# A nanobody against a helical patch on a Gordonia DUF222 protein

The surface this nanobody covered was mostly helical, rich in leucine and alanine, with two cysteines and a few polar and charged residues mixed in. It belonged to a DUF222 domain-containing protein from Gordonia. All structures and changes in binding described here were computed, not measured.

Target sequence: MTGLAQRQEDLVRALVTGAPLPAGFDPTRLRAVEDALLRKRSGEVARHLPLLCAELGERRFTELFCAWARGRERGGSCADAGAFAAHLCADVAQGHA

Starting nanobody: EVQLLESGGGEVQPGGSLRLSCAASGFTVSSNLMSWYRQAPGKQREWVSTIIQGVGPPYAESVKGRFTISRDNAKNTLYLQMSSLRAEDTAVYYCAKIRILVASSPGVVKAYWGQGTLVTVKP

This is the structural model for those sequences.
């Protein structure tokens, strides 16, 4: 028998027998919370980068910021604005006009 | 028509200073995202700094504390003040106007480049 199916069963069994995970644990819900927090950070950062946000549009700005910011520790919105702008401009360095 | 003309490069001793200038025409420096880049012999072009309205300019870690980007809006000119120069700062330095492409394609940022100005830090 495959070890994967047995390991999944053992995890469920451990949870049932008295080692409860935090109440309400749900990977889908956790991802949704993460996404909402990233969108909130994006809005705060966009206020420091009005020219960039206007050129990209709000949707694209948020998309690019969230992709860059996922998994990165939050700085202040001012510092995040500088780092995000640096990130975008550094990608240009790979191209020669 | 966008034109960028870098100047101020030259030979300098380690620990020395230079100020690079980028005279712009065809657009307003203050209304655009402006950056400096450099390319050392045999290496890829690397980002140095970007001037951003409202926040302090970010710098590449290798130049932080030694280089300062600035602009003079009346002269429509971007500057890079370089100090404590080291041999590894030897490169052609390019001024760039950064253009953001519309979001119908994946996150594309394009640059209008100047011709570059050579900085040589003698051993």

Numbering is sequential along each chain and follows no antibody scheme. At the start, the binder's framework residues Tyr37, Trp47 and Trp113 covered the target between Ala86 and Ala93. Among its binding loops, CDR2 reached target residues including His48 and Leu49, while CDR3 met Leu56 and Val92.

Each variant carried one binder mutation and was compared with the incumbent, the best design so far.

## 1. Position 53 in CDR2

With threonine in place of Gln53, the binder's predicted affinity was preserved. Glutamine had grazed the target's His48 and Leu51, while threonine grazed only His48. The lost contact apparently mattered little, and the starting design remained the incumbent.

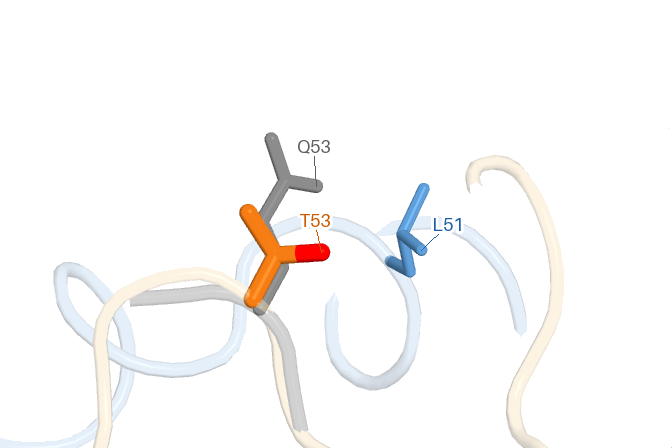
Threonine (orange) in place of the binder's Gln53 (gray), with the target's Leu51 in blue. Each close-up shows one of several predicted models, with close polar atoms joined by dashes; the discussion ignores those that don't recur across predictions.

## 2. Position 111 in CDR3

Leucine in place of Ala111 weakened predicted binding. Alanine had lightly touched the target's Val92, but the leucine variant could not be placed on the target with confidence. Crowding was a possible cause, though there were no reliable contacts to confirm it.

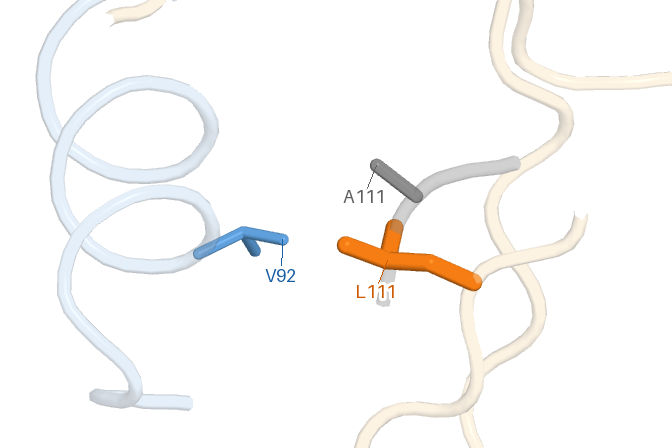
Leucine in place of the binder's Ala111, with the target's Val92.

## 3. Position 52 in CDR2

The complex with valine in place of Ile52 was predicted to be about as tight as the incumbent's. Valine, one carbon smaller, still rested against the target's Leu49, and the binder's Gln53 gained contact with target Pro50. With no clear advantage to the swap, isoleucine stayed.

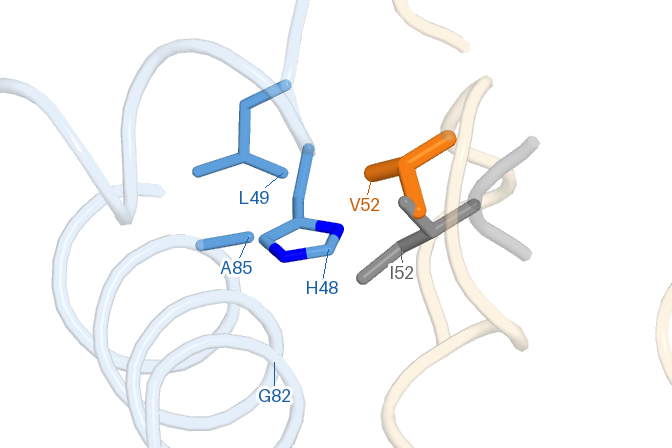
Valine in place of the binder's Ile52, with the target's His48, Leu49, Gly82 and Ala85.

## 4. Position 111 in CDR3

With methionine in place of Ala111, computed affinity fell sharply. Where alanine had skimmed the target's Val92, the methionine variant had no dependable binding geometry. Even a flexible side chain may have needed more room than this position offered.

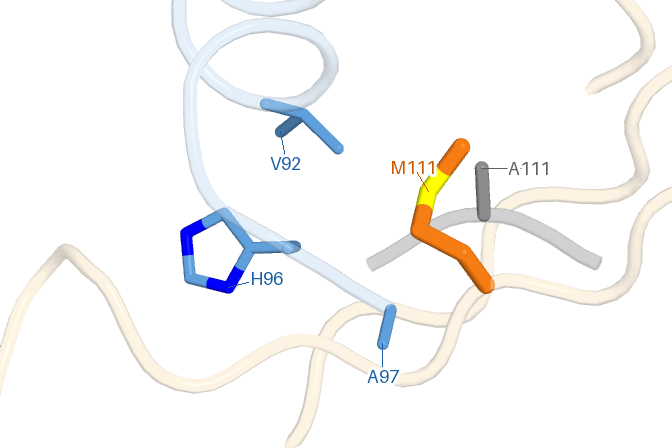
Methionine in place of the binder's Ala111, with the target's Val92, His96 and Ala97.

## 5. Position 98 in CDR3

Tyrosine in place of Ile98 greatly weakened predicted binding. Isoleucine had made glancing contact with the target's Cys89 and Val92, whereas the new complex was too uncertain to interpret. A rigid ring tipped with a hydroxyl may have been too bulky or too polar here.

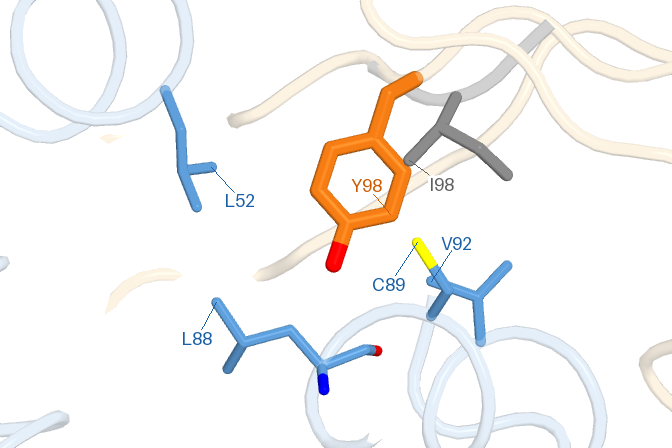
Tyrosine in place of the binder's Ile98, with the target's Leu52, Leu88, Cys89 and Val92.

## 6. Position 35 in CDR1

The binder bearing glycine in place of Ser35 was expected to hold the target much as the incumbent did. Serine's faint contact with target Cys89 disappeared, while the binder's Ile98 settled against that cysteine. The two changes may have offset each other, and serine was retained.

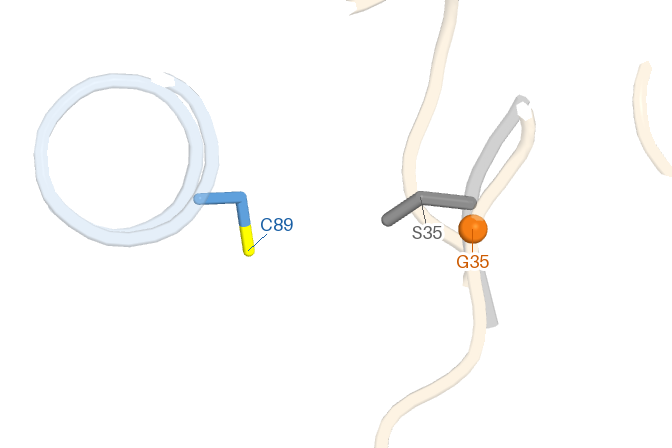
Glycine in place of the binder's Ser35, with the target's Cys89.

## 7. Position 110 in CDR3

With serine in place of Lys110, predicted affinity climbed. Lysine had made no lasting contact with the target. Serine brushed its Val92, and the binder's Ile98 packed against target Cys89.

That same Ile98 contact had brought no net gain in variant 6, so it was an incomplete explanation. Perhaps a small, uncharged side chain let the loop sit more comfortably. This variant became the incumbent.

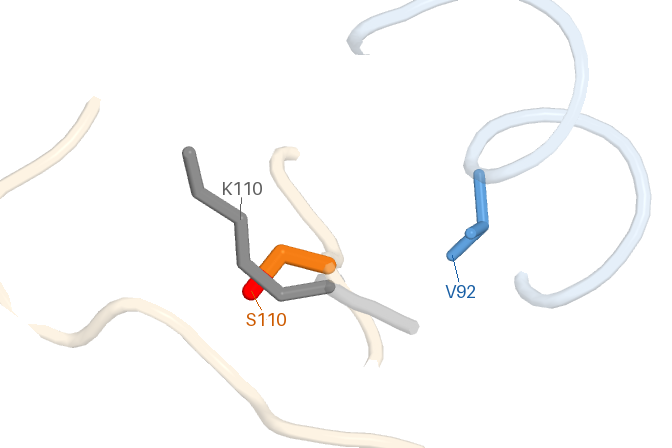
Serine in place of the binder's Lys110, with the target's Val92.

## 8. Position 52 in CDR2

Valine in place of Ile52, now alongside Ser110, left modelled binding essentially unchanged. In this incumbent, isoleucine lay against the target's Leu49 and Ala85, and valine kept only Leu49. The Ala85 contact seemed dispensable, but the mutation was not adopted.

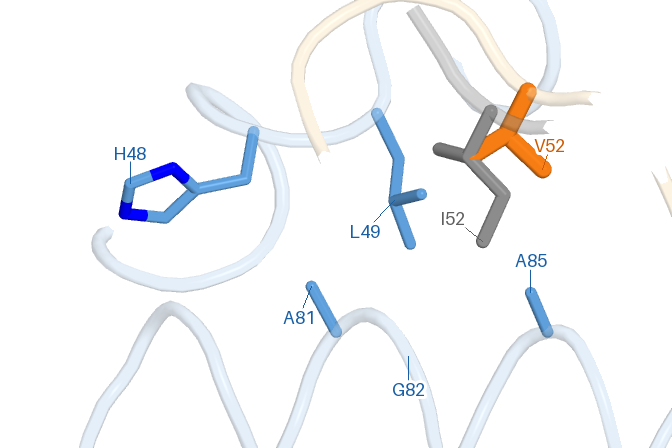
Valine in place of the binder's Ile52, with the target's His48, Leu49, Ala81, Gly82 and Ala85.

## 9. Position 110 in CDR3

The complex with phenylalanine in place of Ser110 was predicted to be looser than the incumbent's. Like serine, the ring only grazed the target's Val92. Elsewhere, the binder's Ile100 gained a backbone hydrogen bond to target Glu55, and binder Val102 met target Leu56.

However, the binder's Trp47 and Ile98 lost their packing on target Ala90 and Cys89, respectively. The bulky ring may have shifted the binder into a poorer fit, and serine stayed.

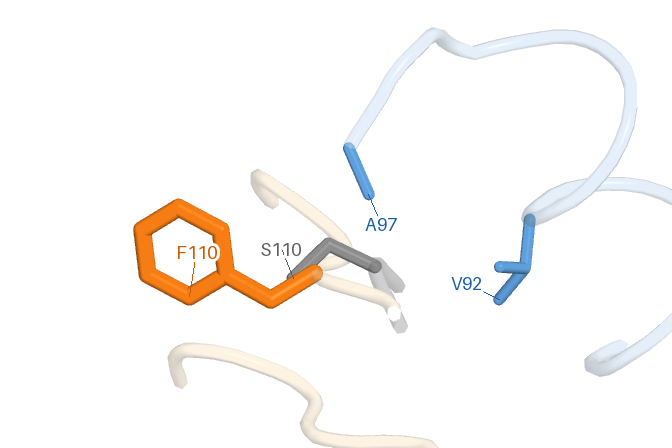
Phenylalanine in place of the binder's Ser110, with the target's Val92 and Ala97.

## 10. Position 111 in CDR3

With valine in place of Ala111, predicted affinity dropped steeply. Both residues touched the target's Val92 only lightly, so the contacts did not explain the loss. Together with leucine and methionine, valine suggested a position with little tolerance for extra bulk, although the penalty did not simply track size.

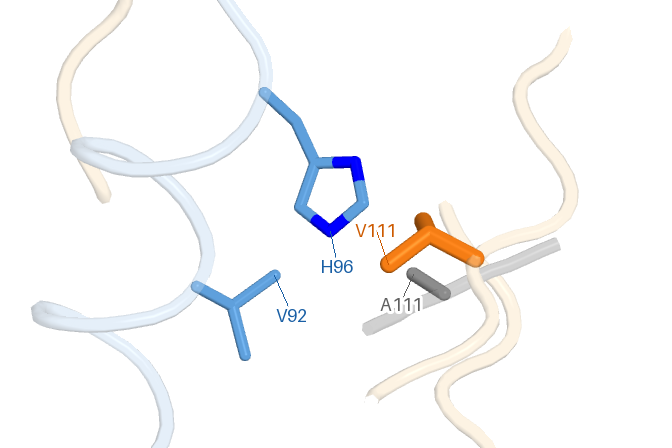
Valine in place of the binder's Ala111, with the target's Val92 and His96.

## 11. Position 31 in CDR1

Asparagine in place of Ser31 made no clear difference to computed binding. It kept serine's slight contact with the target's Leu51 and also brushed Glu55, while the binder's Ile98 eased off target Cys89. These shifts apparently added up to little, and the incumbent stood.

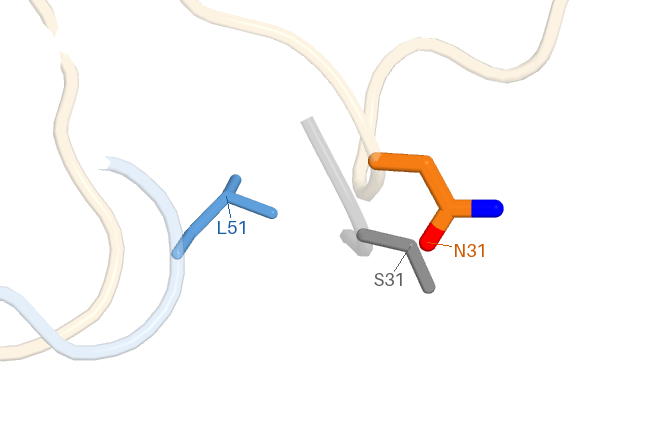
Asparagine in place of the binder's Ser31, with the target's Leu51.

## 12. Position 98 in CDR3

The binder bearing alanine in place of Ile98 was expected to form a looser complex than the incumbent. Isoleucine had leaned on the target's Cys89, whereas alanine made no consistent contact. Since tyrosine had also fared badly, a medium-sized aliphatic side chain seemed the best fit among those tried.

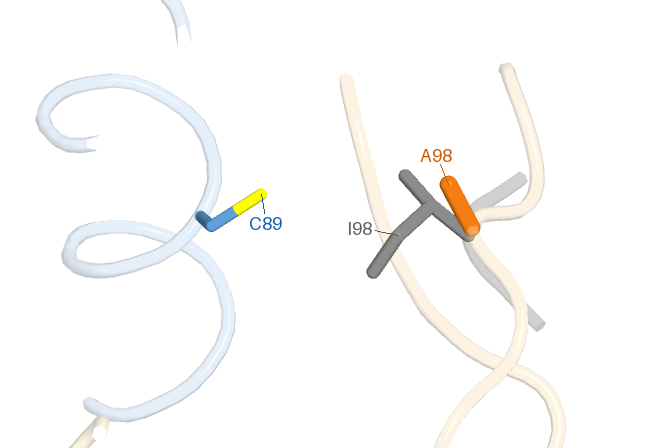
Alanine in place of the binder's Ile98, with the target's Cys89.

## 13. Position 100 in CDR3

With alanine in place of Ile100, predicted affinity held steady. Alanine kept the contact with the target's Leu56 and added both packing and a backbone hydrogen bond with Glu55, while the binder's Ile52 lost target Ala85. A closer backbone approach may have compensated for the smaller side chain. Isoleucine was retained.

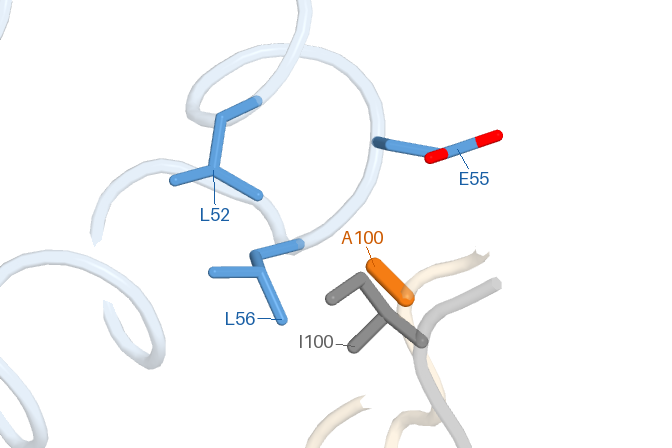
Alanine in place of the binder's Ile100, with the target's Leu52, Glu55 and Leu56.

## 14. Position 31 in CDR1

Isoleucine in place of Ser31 left predicted binding about where it was. Despite being more hydrophobic, it merely skimmed the target's Leu51, as serine had. The binder's Trp113 picked up target Ala97 without evident benefit. Position 31 appeared peripheral, and the incumbent was unchanged.

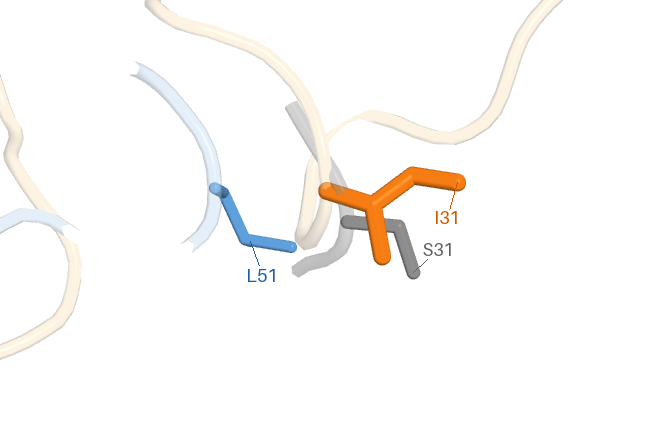
Isoleucine in place of the binder's Ser31, with the target's Leu51.

## 15. Position 109 in CDR3

The complex with leucine in place of Val109 was predicted to be tighter than the incumbent's. Valine had rested on the target's Val92, while the longer leucine reached Leu56 and Leu88.

Burying these nonpolar side chains together probably outweighed the contacts lost elsewhere, those of binder Ile52 with target Ala85 and binder Ile98 with target Cys89. Leu109 joined Ser110 in the new incumbent.

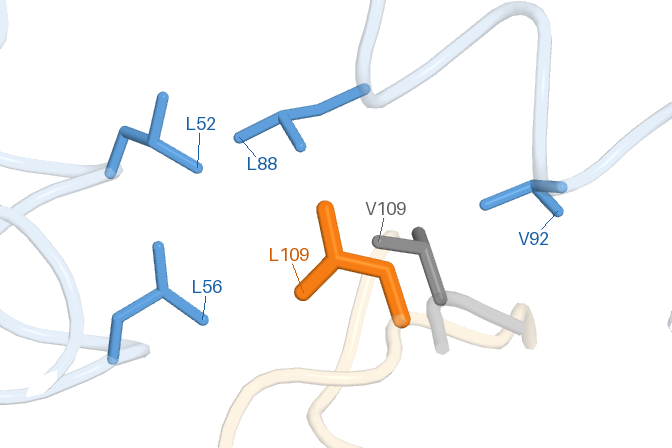
Leucine in place of the binder's Val109, with the target's Leu52, Leu56, Leu88 and Val92.

## 16. Position 33 in CDR1

With tryptophan in place of Leu33, computed affinity rose. Leucine had packed against the target's Leu52 alone, while the broad indole ring spanned Leu49, Leu52, Ala85 and Cys89. It plausibly filled hydrophobic space between these two stretches of the target.

The binder's Ile98 also regained target Cys89, binder Val108 met target Leu88, and binder Val55 traded target Cys78 for Ala81. Trp33 was carried forward.

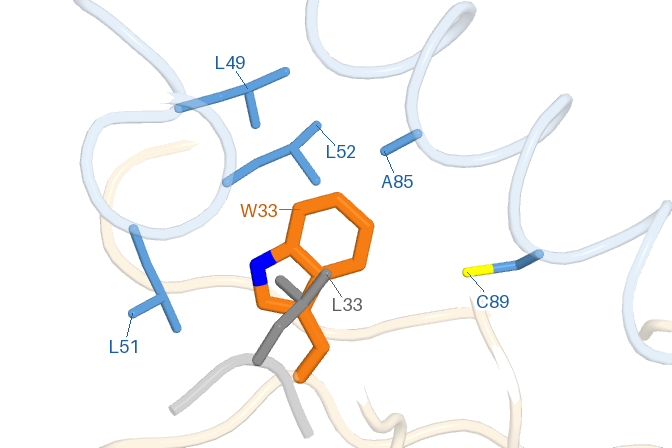
Tryptophan in place of the binder's Leu33, with the target's Leu49, Leu51, Leu52, Ala85 and Cys89.

## The best design

The top-ranked design combined tryptophan in place of Leu33, leucine in place of Val109 and serine in place of Lys110. Its predicted binding was far better than the starting design's, with moderate confidence in the modelled interface.

Final nanobody: EVQLLESGGGEVQPGGSLRLSCAASGFTVSSNWMSWYRQAPGKQREWVSTIIQGVGPPYAESVKGRFTISRDNAKNTLYLQMSSLRAEDTAVYYCAKIRILVASSPGVLSAYWGQGTLVTVKP

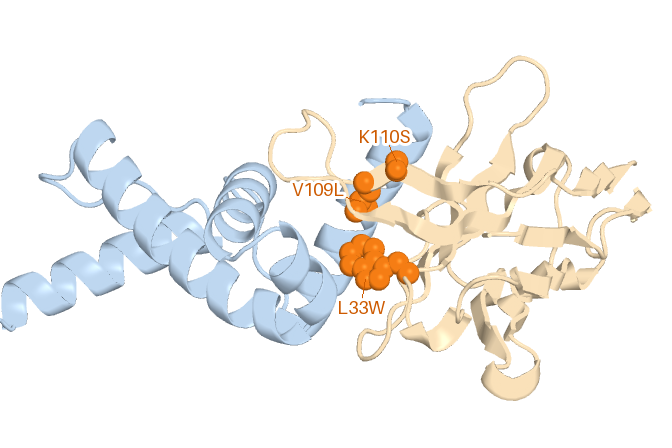
The final complex, with the target in pale blue, the binder in pale orange and side chains that differ from the start as orange spheres.

## What this target wants from a binder

The predictions favored hydrophobic coverage around the target's Cys89 and the nearby leucines. On the binder, that meant a broad aromatic ring at 33, a medium aliphatic side chain at 98 and leucine at 109, which in the final model lay against target Leu88, Cys89 and Val92. Small residues were preferred next door, with serine at 110 and alanine at 111.

The binder's aromatic Tyr37, Trp47 and Trp113 also carried the modelled interface, with Tyr37 hydrogen bonding to the backbone of target Cys89. Binder Thr50, Val55, Pro58 and Val108 added packing, and Ala103 and Ser105 made backbone hydrogen bonds to target Arg60. None of these positions was varied, so their preferences remained untested.

Binder positions 31, 35, 52, 53 and 100 tolerated the mutations tried without a predicted gain. The predictions argued against enlarging Ala111, putting phenylalanine at 110, or replacing Ile98 with something as large as tyrosine or as small as alanine.